Shaping a nanobody against an HxlR family regulator

An arginine sits on a strand in the binding site of this target, a DNA-binding HxlR family transcriptional regulator from Actinomycetes. Its positive charge contrasts with the glutamate-rich helices that also line the site.

Target sequence: MRAQTEKAVREWQHTCAAEIAATVLAGAWKPVIMHELREAGVLRFRELARRTGGLSERGLTRQLRELEEDGLVARQVYPQVPPKVEYRLTEVGEEAQEVLDVMARWGRGYAARFGPGEPS

Starting nanobody: EVQLVESGGGVVQPGGSLRLSCAASGFAISNSAMYWYRQAAGIERELIASIWSSGKTKYVDSVKGRFTISRDNSENTMYLQMNSLRAEDTGLYYCAADILRPGTALYDLYWGQGTLVTVSS

This is the structural model for those sequences.
């Protein structure tokens, strides 16, 4: 776990269990990355970079490392030549999809209410 | 020690069925996500089916509706029921298990040795 995730897990009974979820899922791109992994099942770095086109490769590397450290994404290296490296959701990452789906629904409603949409 | 041993592979005609087994030892399958992968000649190993500790399952499109992953926790064994087999399903089938590294949130993926399925055209 990331240090801030460990802290949230240790201390949640003094604050709120939702703080753990907020800490684990925090980041502009984590929902997008997890969505793409859910849809494809398994992706290599370049495939994921293509699906997250607004995020730099350095940024994608950092987000994947954070997701891996918190147990939502697994990075797999296959013993072949050349080595194959793949990313997928763990069981914990798949379970978090229900939370992300609710967040996305709420976010779309928020955007429709307060966004720069075109009234008809 | 963690071990995964596949069995049930063989030669079958197109349209036929096979049931693969993955006998696990050294851990309880009820506590781990488990997977079936396959590898055709000249192709990279691919994930085809998943079963999570909750019992929830997921399939790639090419096998959806034809293959069923299941498990028997009391026998510590995972299964893959393969129906409506096609020539393209020919390959080496591996089971795999995600086992949590103690004291971390990191998973290590453990592999079986594979069982060969041949669908003769």
């Amino acid at each position: 776990m990331r240090a801030q995730t460990e802290k949230a897990v240790r201390e949640w009974q003094h604050t709120c269990a939702a703080e753990i979820a907020a800490t684990v899922l925090a980041g502009a791109w984590k929902p997008v990355i997890m969505h793409e992994l859910r849809e494809a099942g398994v992706l290599r770095f370049r495939e994921l970079a293509r699906r997250t086109g607004g995020l730099s490769e350095r940024g994608l590397t950092r987000q994947l490392r954070e997701l891996e450290e918190d147990g939502l994404v697994a990075r797999q290296v296959y013993p072949q030549v050349p080595p194959k490296v793949e990313y997928r959701l763990t069981e914990v990452g798949e379970e978090a999809q229900e939370v992300l789906d609710v967040m996305a629904r709420w976010g779309r409603g928020y955007a429709a209410r307060f966004g720069p949409g075109e009234p008809s | 020690e963690v071990q995964l041993v596949e069995s049930g592979g063989g030669v079958v005609q197109p349209g036929g069925s096979l049931r693969l087994s993955c006998a696990a030892s050294g851990f309880a399958i009820s506590n781990s996500a488990m997977y079936w992968y396959r590898q055709a000649a000249g192709i990279e190993r691919e994930l085809i089916a998943s079963i999570w500790s909750s019992g929830k399952t997921k399939y790639v499109d090419s096998v959806k509706g034809r293959f069923t992953i299941s498990r028997d926790n009391s026998e510590n064994t995972m299964y893959l029921q393969m129906n409506s087999l096609r020539a393209e399903d020919t390959g080496l089938y591996y089971c795999a298990a995600d086992i949590l590294r103690p004291g971390t949130a990191l998973y290590d993926l453990y592999w079986g040795q594979g069982t060969l399925v041949t669908v003769s055209s």

Numbering runs sequentially along each chain and follows no antibody scheme. All structures and binding changes here are computed predictions, not observations.

The arginine is target R88, initially met by binder Y35 and D98. The binder's CDR2 loop faces target E91 and E94, while CDR3 reaches target E68, D70, Q76 and T90. Each trial modifies the running best, at first the starting nanobody, and is compared with it.

Trial 1 swaps S to K at position 32, Y to E at 35 and W to Y at 52, and is expected to give a weaker binder. Before the swaps, Y35 hydrogen-bonds to target R88, W52 rests against target E91 and E94, and S32 grazes E91. The variant cannot be placed reliably, so its contacts are unknown.

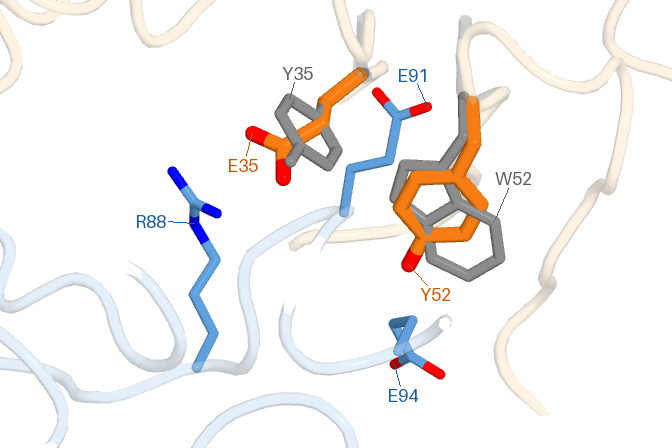
W to Y at 52 and Y to E at 35 are overlaid on the earlier pose near target R88, E91 and E94, with old side chains gray, new ones orange and target residues blue. Dashes in these pictures mark polar contacts in a single prediction; the text counts only contacts that most of the models share.

Trial 2 swaps S to G at position 54, L to I at 106 and Y to N at 107. The combination is predicted to be very damaging. Originally S54 skims target E91, L106 lies against target E68 and Y107 covers target T90. No dependable pose emerges, though losing the broad ring at 107 is one plausible cost.

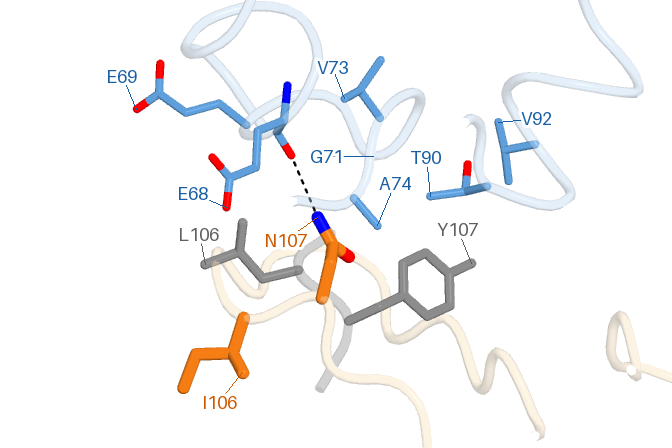
L to I at 106 and Y to N at 107 appear with target E68, G71, T90 and V92.

Trial 3 swaps only Y to E at position 35, which is predicted to destabilize the complex greatly. This CDR1 tyrosine both hydrogen-bonds to target R88 and lies against it. Glutamate might seem a natural partner for arginine, yet the variant finds no convincing fit, suggesting that charge cannot replace the ring's shape and reach.

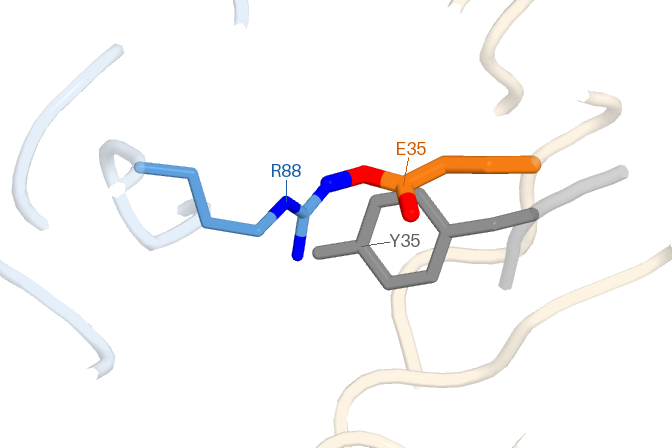
Y to E at 35 is shown beside target R88.

Trial 4 swaps W to K at position 52, S to E at 53 and L to R at 106. A much weaker binder is expected. The new pose is uncertain, but S53 had hydrogen-bonded to target E91, and glutamate there could repel that partner. The positive charges introduced near target E94 and E68 do not rescue the combination.

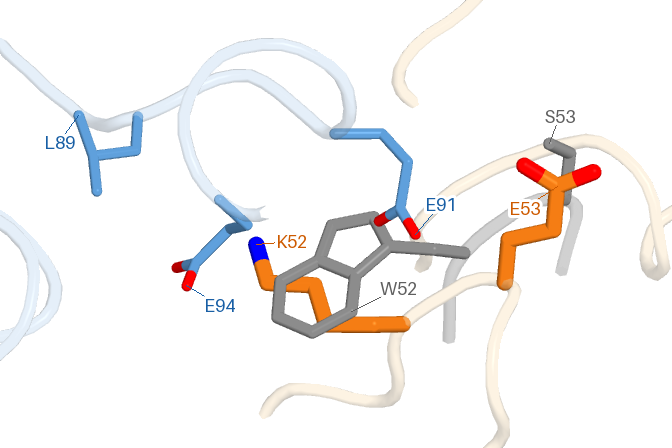
W to K at 52 and S to E at 53 appear with target L89, E91 and E94.

Trial 5 swaps S to M at position 54, K to D at 58 and A to L at 105, and is predicted to be damaging. K58 had a salt bridge to target E94 and a hydrogen bond to the backbone of target R38; D58 instead sets a negative charge beside E94. Binder Y35 also loses target R88. These costs apparently outweigh L105 extending from target D70 to M1 and G71, and binder K56 picking up E94. M54 makes only glancing contact.

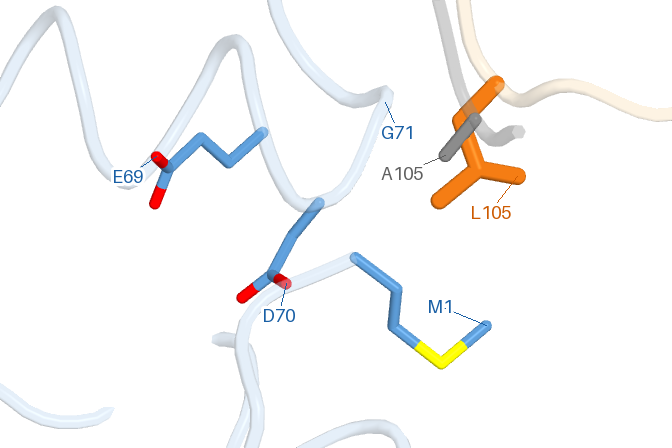
A to L at 105 is shown among target M1, E69, D70 and G71.

Trial 6 swaps W to M at position 52, S to D at 53 and K to I at 58. These CDR2 changes are predicted to destabilize the complex severely. No trustworthy pose results, but removing a ring and a positive charge while adding an acid seems poorly suited to target E91 and E94.

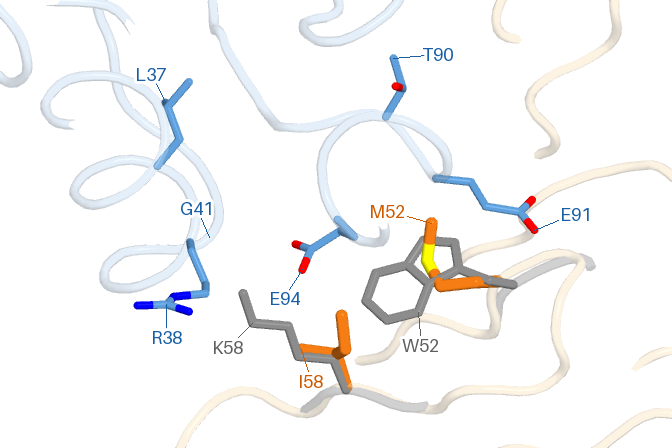
K to I at 58 and W to M at 52 are overlaid on the earlier pose near target R38, E91 and E94.

Trial 7 swaps K to R at position 58, D to E at 98 and L to F at 109. The variant is expected to be a weaker binder. K58 and D98 had formed salt bridges with target E94 and R88, respectively, and L109 had touched target Q76. Charges are preserved while every side chain grows, so fit may be the difficulty, although the pose is too uncertain to tell.

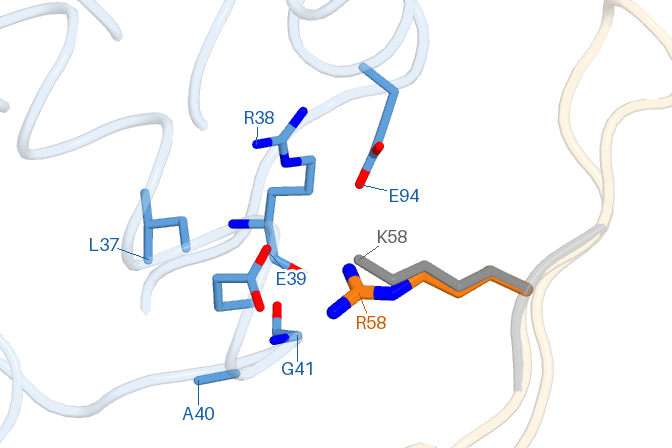
K to R at 58 is overlaid on the earlier pose near target R38 and E94.

Trial 8 swaps L to I at position 106, which is predicted to be advantageous. Both isomers lie against target E68. Binder A105 gains target M1 and binder Y107 gains target G71, while binder L47 loses target V42 and K58 loses its hydrogen bond. Branching nearer the backbone may seat CDR3 differently. This becomes the running best, and suggests that the cost in trial 2 involves the other swaps.

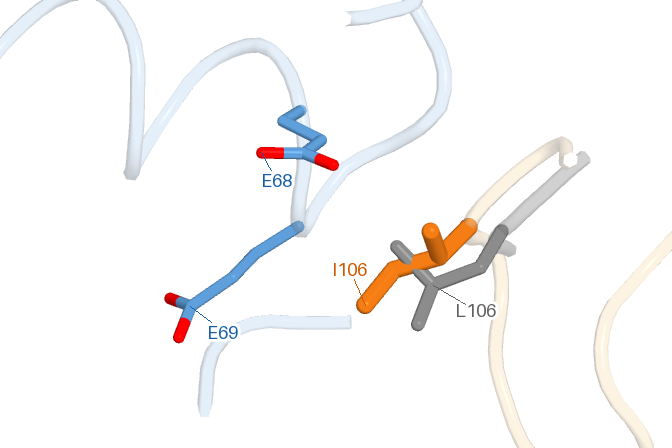
L to I at 106 appears beside target E68 and E69.

Trial 9 swaps W to F at position 52, S to N at 54 and L to N at 109. Together they are predicted to stabilize the complex, and all are carried forward. The smaller ring still covers target E91 and E94, N54 brushes target E95 instead of E91, and N109 stays against target Q76. Binder A33 gains packing and a backbone hydrogen bond with E91, and binder Y37 bonds to target R88. These indirect gains may explain the result, but no single swap can claim it.

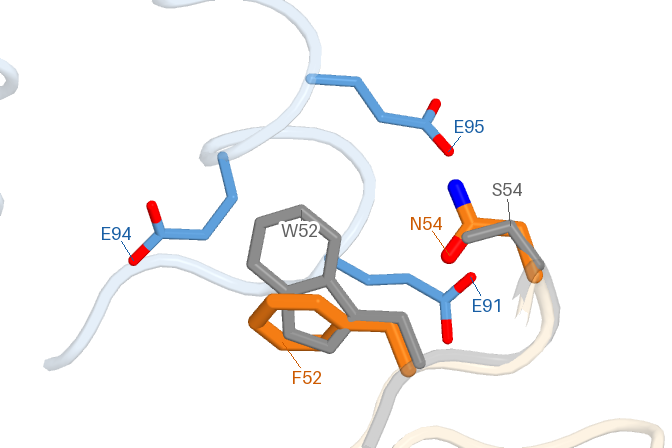
W to F at 52 and S to N at 54 are shown with target E91, E94 and E95.

Trial 10 swaps D to F at position 98, I to A at 106 and Y to K at 107, and is expected to give a far weaker binder. CDR3 gives up the acid paired with target R88, bulk against target E68, and the ring spanning target G71, T90 and V92. Any of these could matter, and the variant has no reliable placement.

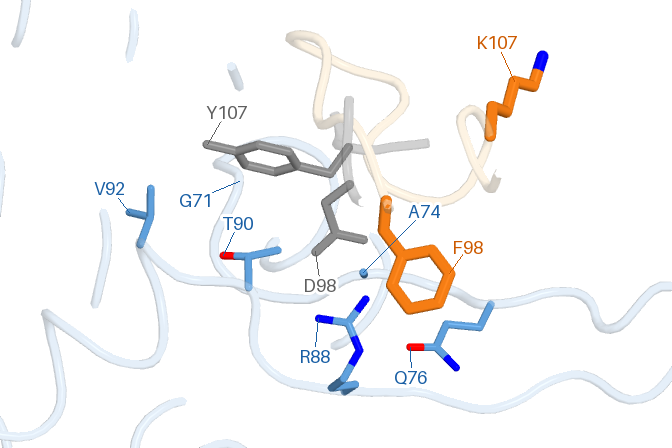
Y to K at 107 and D to F at 98 are overlaid on the earlier pose near target G71, R88, T90 and V92.

Trial 11 swaps A to K at position 33, N to Y at 54 and Y to F at 107. This set is predicted to be highly damaging. K33 gains a salt bridge to target E94, Y54 leans on target E91, and F107 keeps the tyrosine's partners. However, the backbone hydrogen bond from position 33 to E91 disappears, as does the bond from binder Y37 to target R88. Those losses may outweigh the added charge pair.

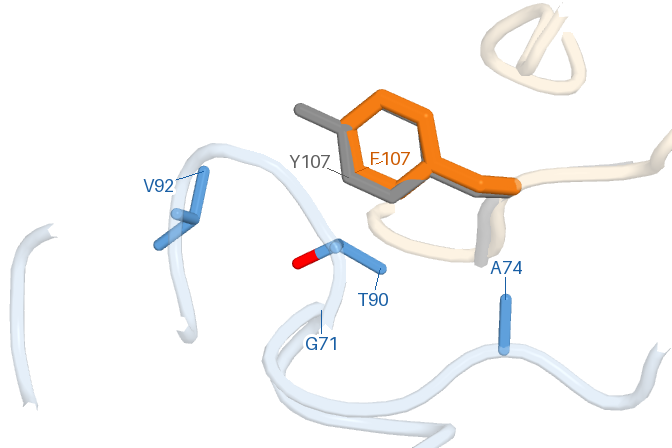
Y to F at 107 appears with target G71, A74, T90 and V92.

Trial 12 swaps Y to W at position 35 and is predicted to destabilize the complex sharply. Tryptophan still lies against target R88 but lacks the tyrosine's hydrogen bond. Binder Y37 also loses its bond to R88, and binder A33 leaves target E91. Taken with trial 3, this suggests that the position needs both tyrosine's ring size and its hydroxyl.

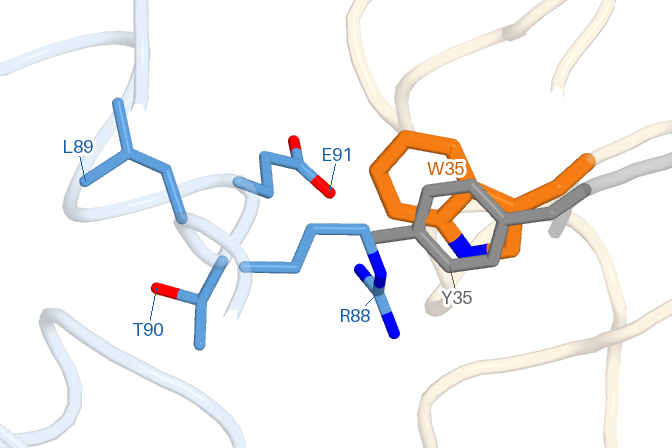
Y to W at 35 is shown with target R88, L89, T90 and E91.

Trial 13 swaps A to S at position 28, which is predicted to be tolerated, with essentially no change. Neither side chain at this CDR1 position makes lasting contact with the target. The running best keeps alanine.

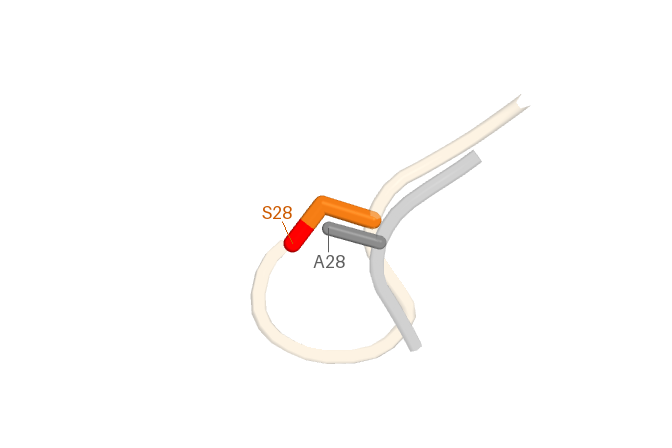
A to S at 28 is shown with no target residue near enough to draw.

Trial 14 swaps I to V at position 29, L to R at 100 and N to I at 109. The result is expected to be a stronger binder and becomes the running best. Positions 29 and 100 have no persistent target contact before or after. Position 109 shifts from target Q76 to A74, a plausible nonpolar match for isoleucine. Binder W111 leaves target Y78 and replaces binder Y37 in hydrogen-bonding to Q76, while binder A105 regains target M1 and A33 loses its backbone bond. This mixed exchange singles out no one swap.

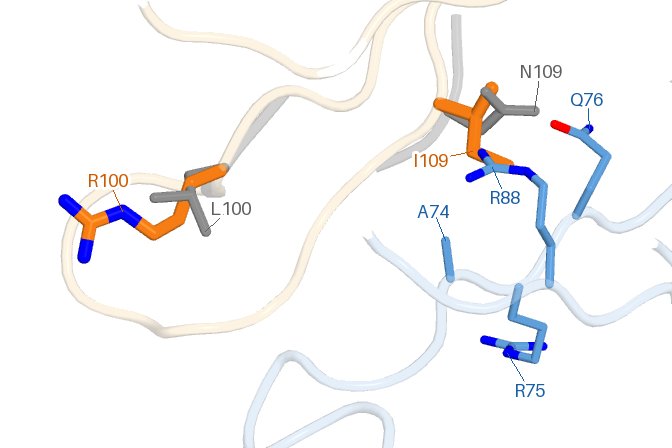
N to I at 109 and L to R at 100 appear with target A74, R75, Q76 and R88.

Trial 15 swaps K to R at position 58, D to E at 98 and I to G at 109, and is predicted to be severely damaging. Both salt bridges survive, and E98 adds contacts with target T90 and E91. Yet R58 approaches the like charge of target R38, glycine abandons target A74, and binder Y37 loses target R88. As in trial 7, preserving charge appears insufficient.

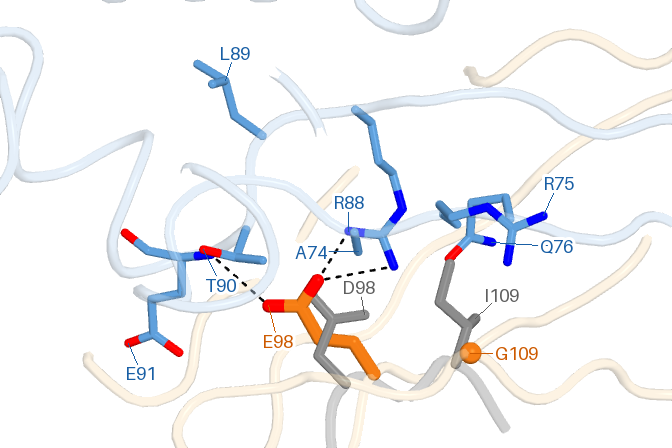
D to E at 98 and I to G at 109 are shown with target A74, Q76, R88, T90 and E91.

Trial 16 swaps A to R at position 33, S to N at 53 and T to L at 104. A far weaker binder is expected. A33 and S53 had both met target E91, while T104 had only grazed target M1. Larger residues may crowd E91, though there is no credible pose to confirm this.

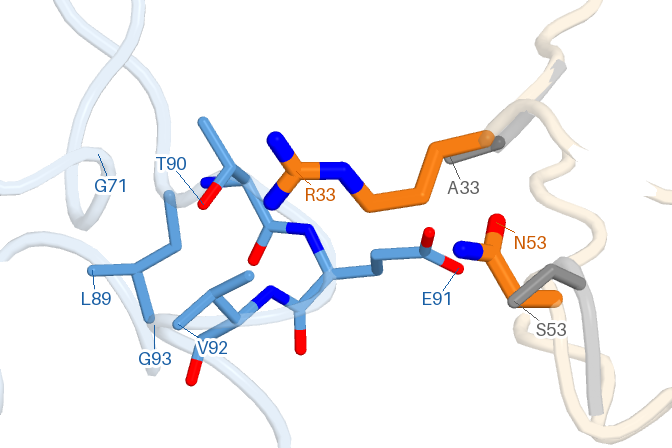
A to R at 33 and S to N at 53 are overlaid on the earlier pose near target T90, E91 and V92.

The overall best is the design from trial 14, expected to be a much stronger binder than the start. It carries the new residues V29, F52, N54, R100, I106 and I109.

Final sequence: EVQLVESGGGVVQPGGSLRLSCAASGFAVSNSAMYWYRQAAGIERELIASIFSNGKTKYVDSVKGRFTISRDNSENTMYLQMNSLRAEDTGLYYCAADIRRPGTAIYDIYWGQGTLVTVSS

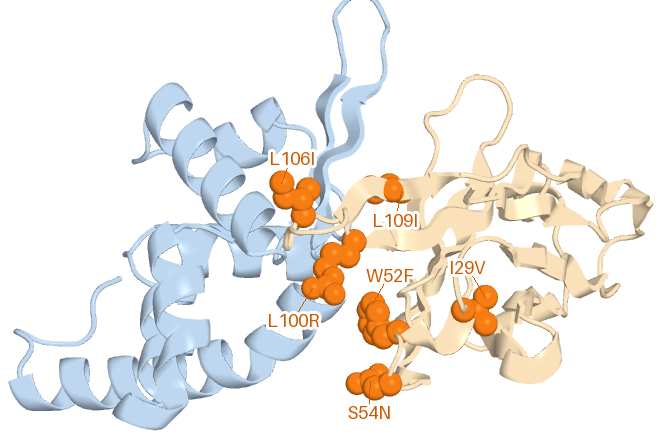
The whole final complex is shown with the target pale blue, the binder pale orange and side chains that differ from the start as orange spheres.

Against this target, the predictions favor surrounding R88 with binder Y35, Y37 and D98, with the clearest evidence for tyrosine at 35. Near target E91 and E94, they favor small binder residues at 33 and 53, phenylalanine at 52 and lysine at 58. In CDR3 they favor isoleucine at 106 against target E68, tyrosine at 107 over target T90, and isoleucine at 109 against target A74. They disfavor glutamate or tryptophan at 35 and, on the less direct evidence of combined swaps, acids at 53 or 58, long basic residues at 33, and lengthening the charged side chains at 58 and 98 together.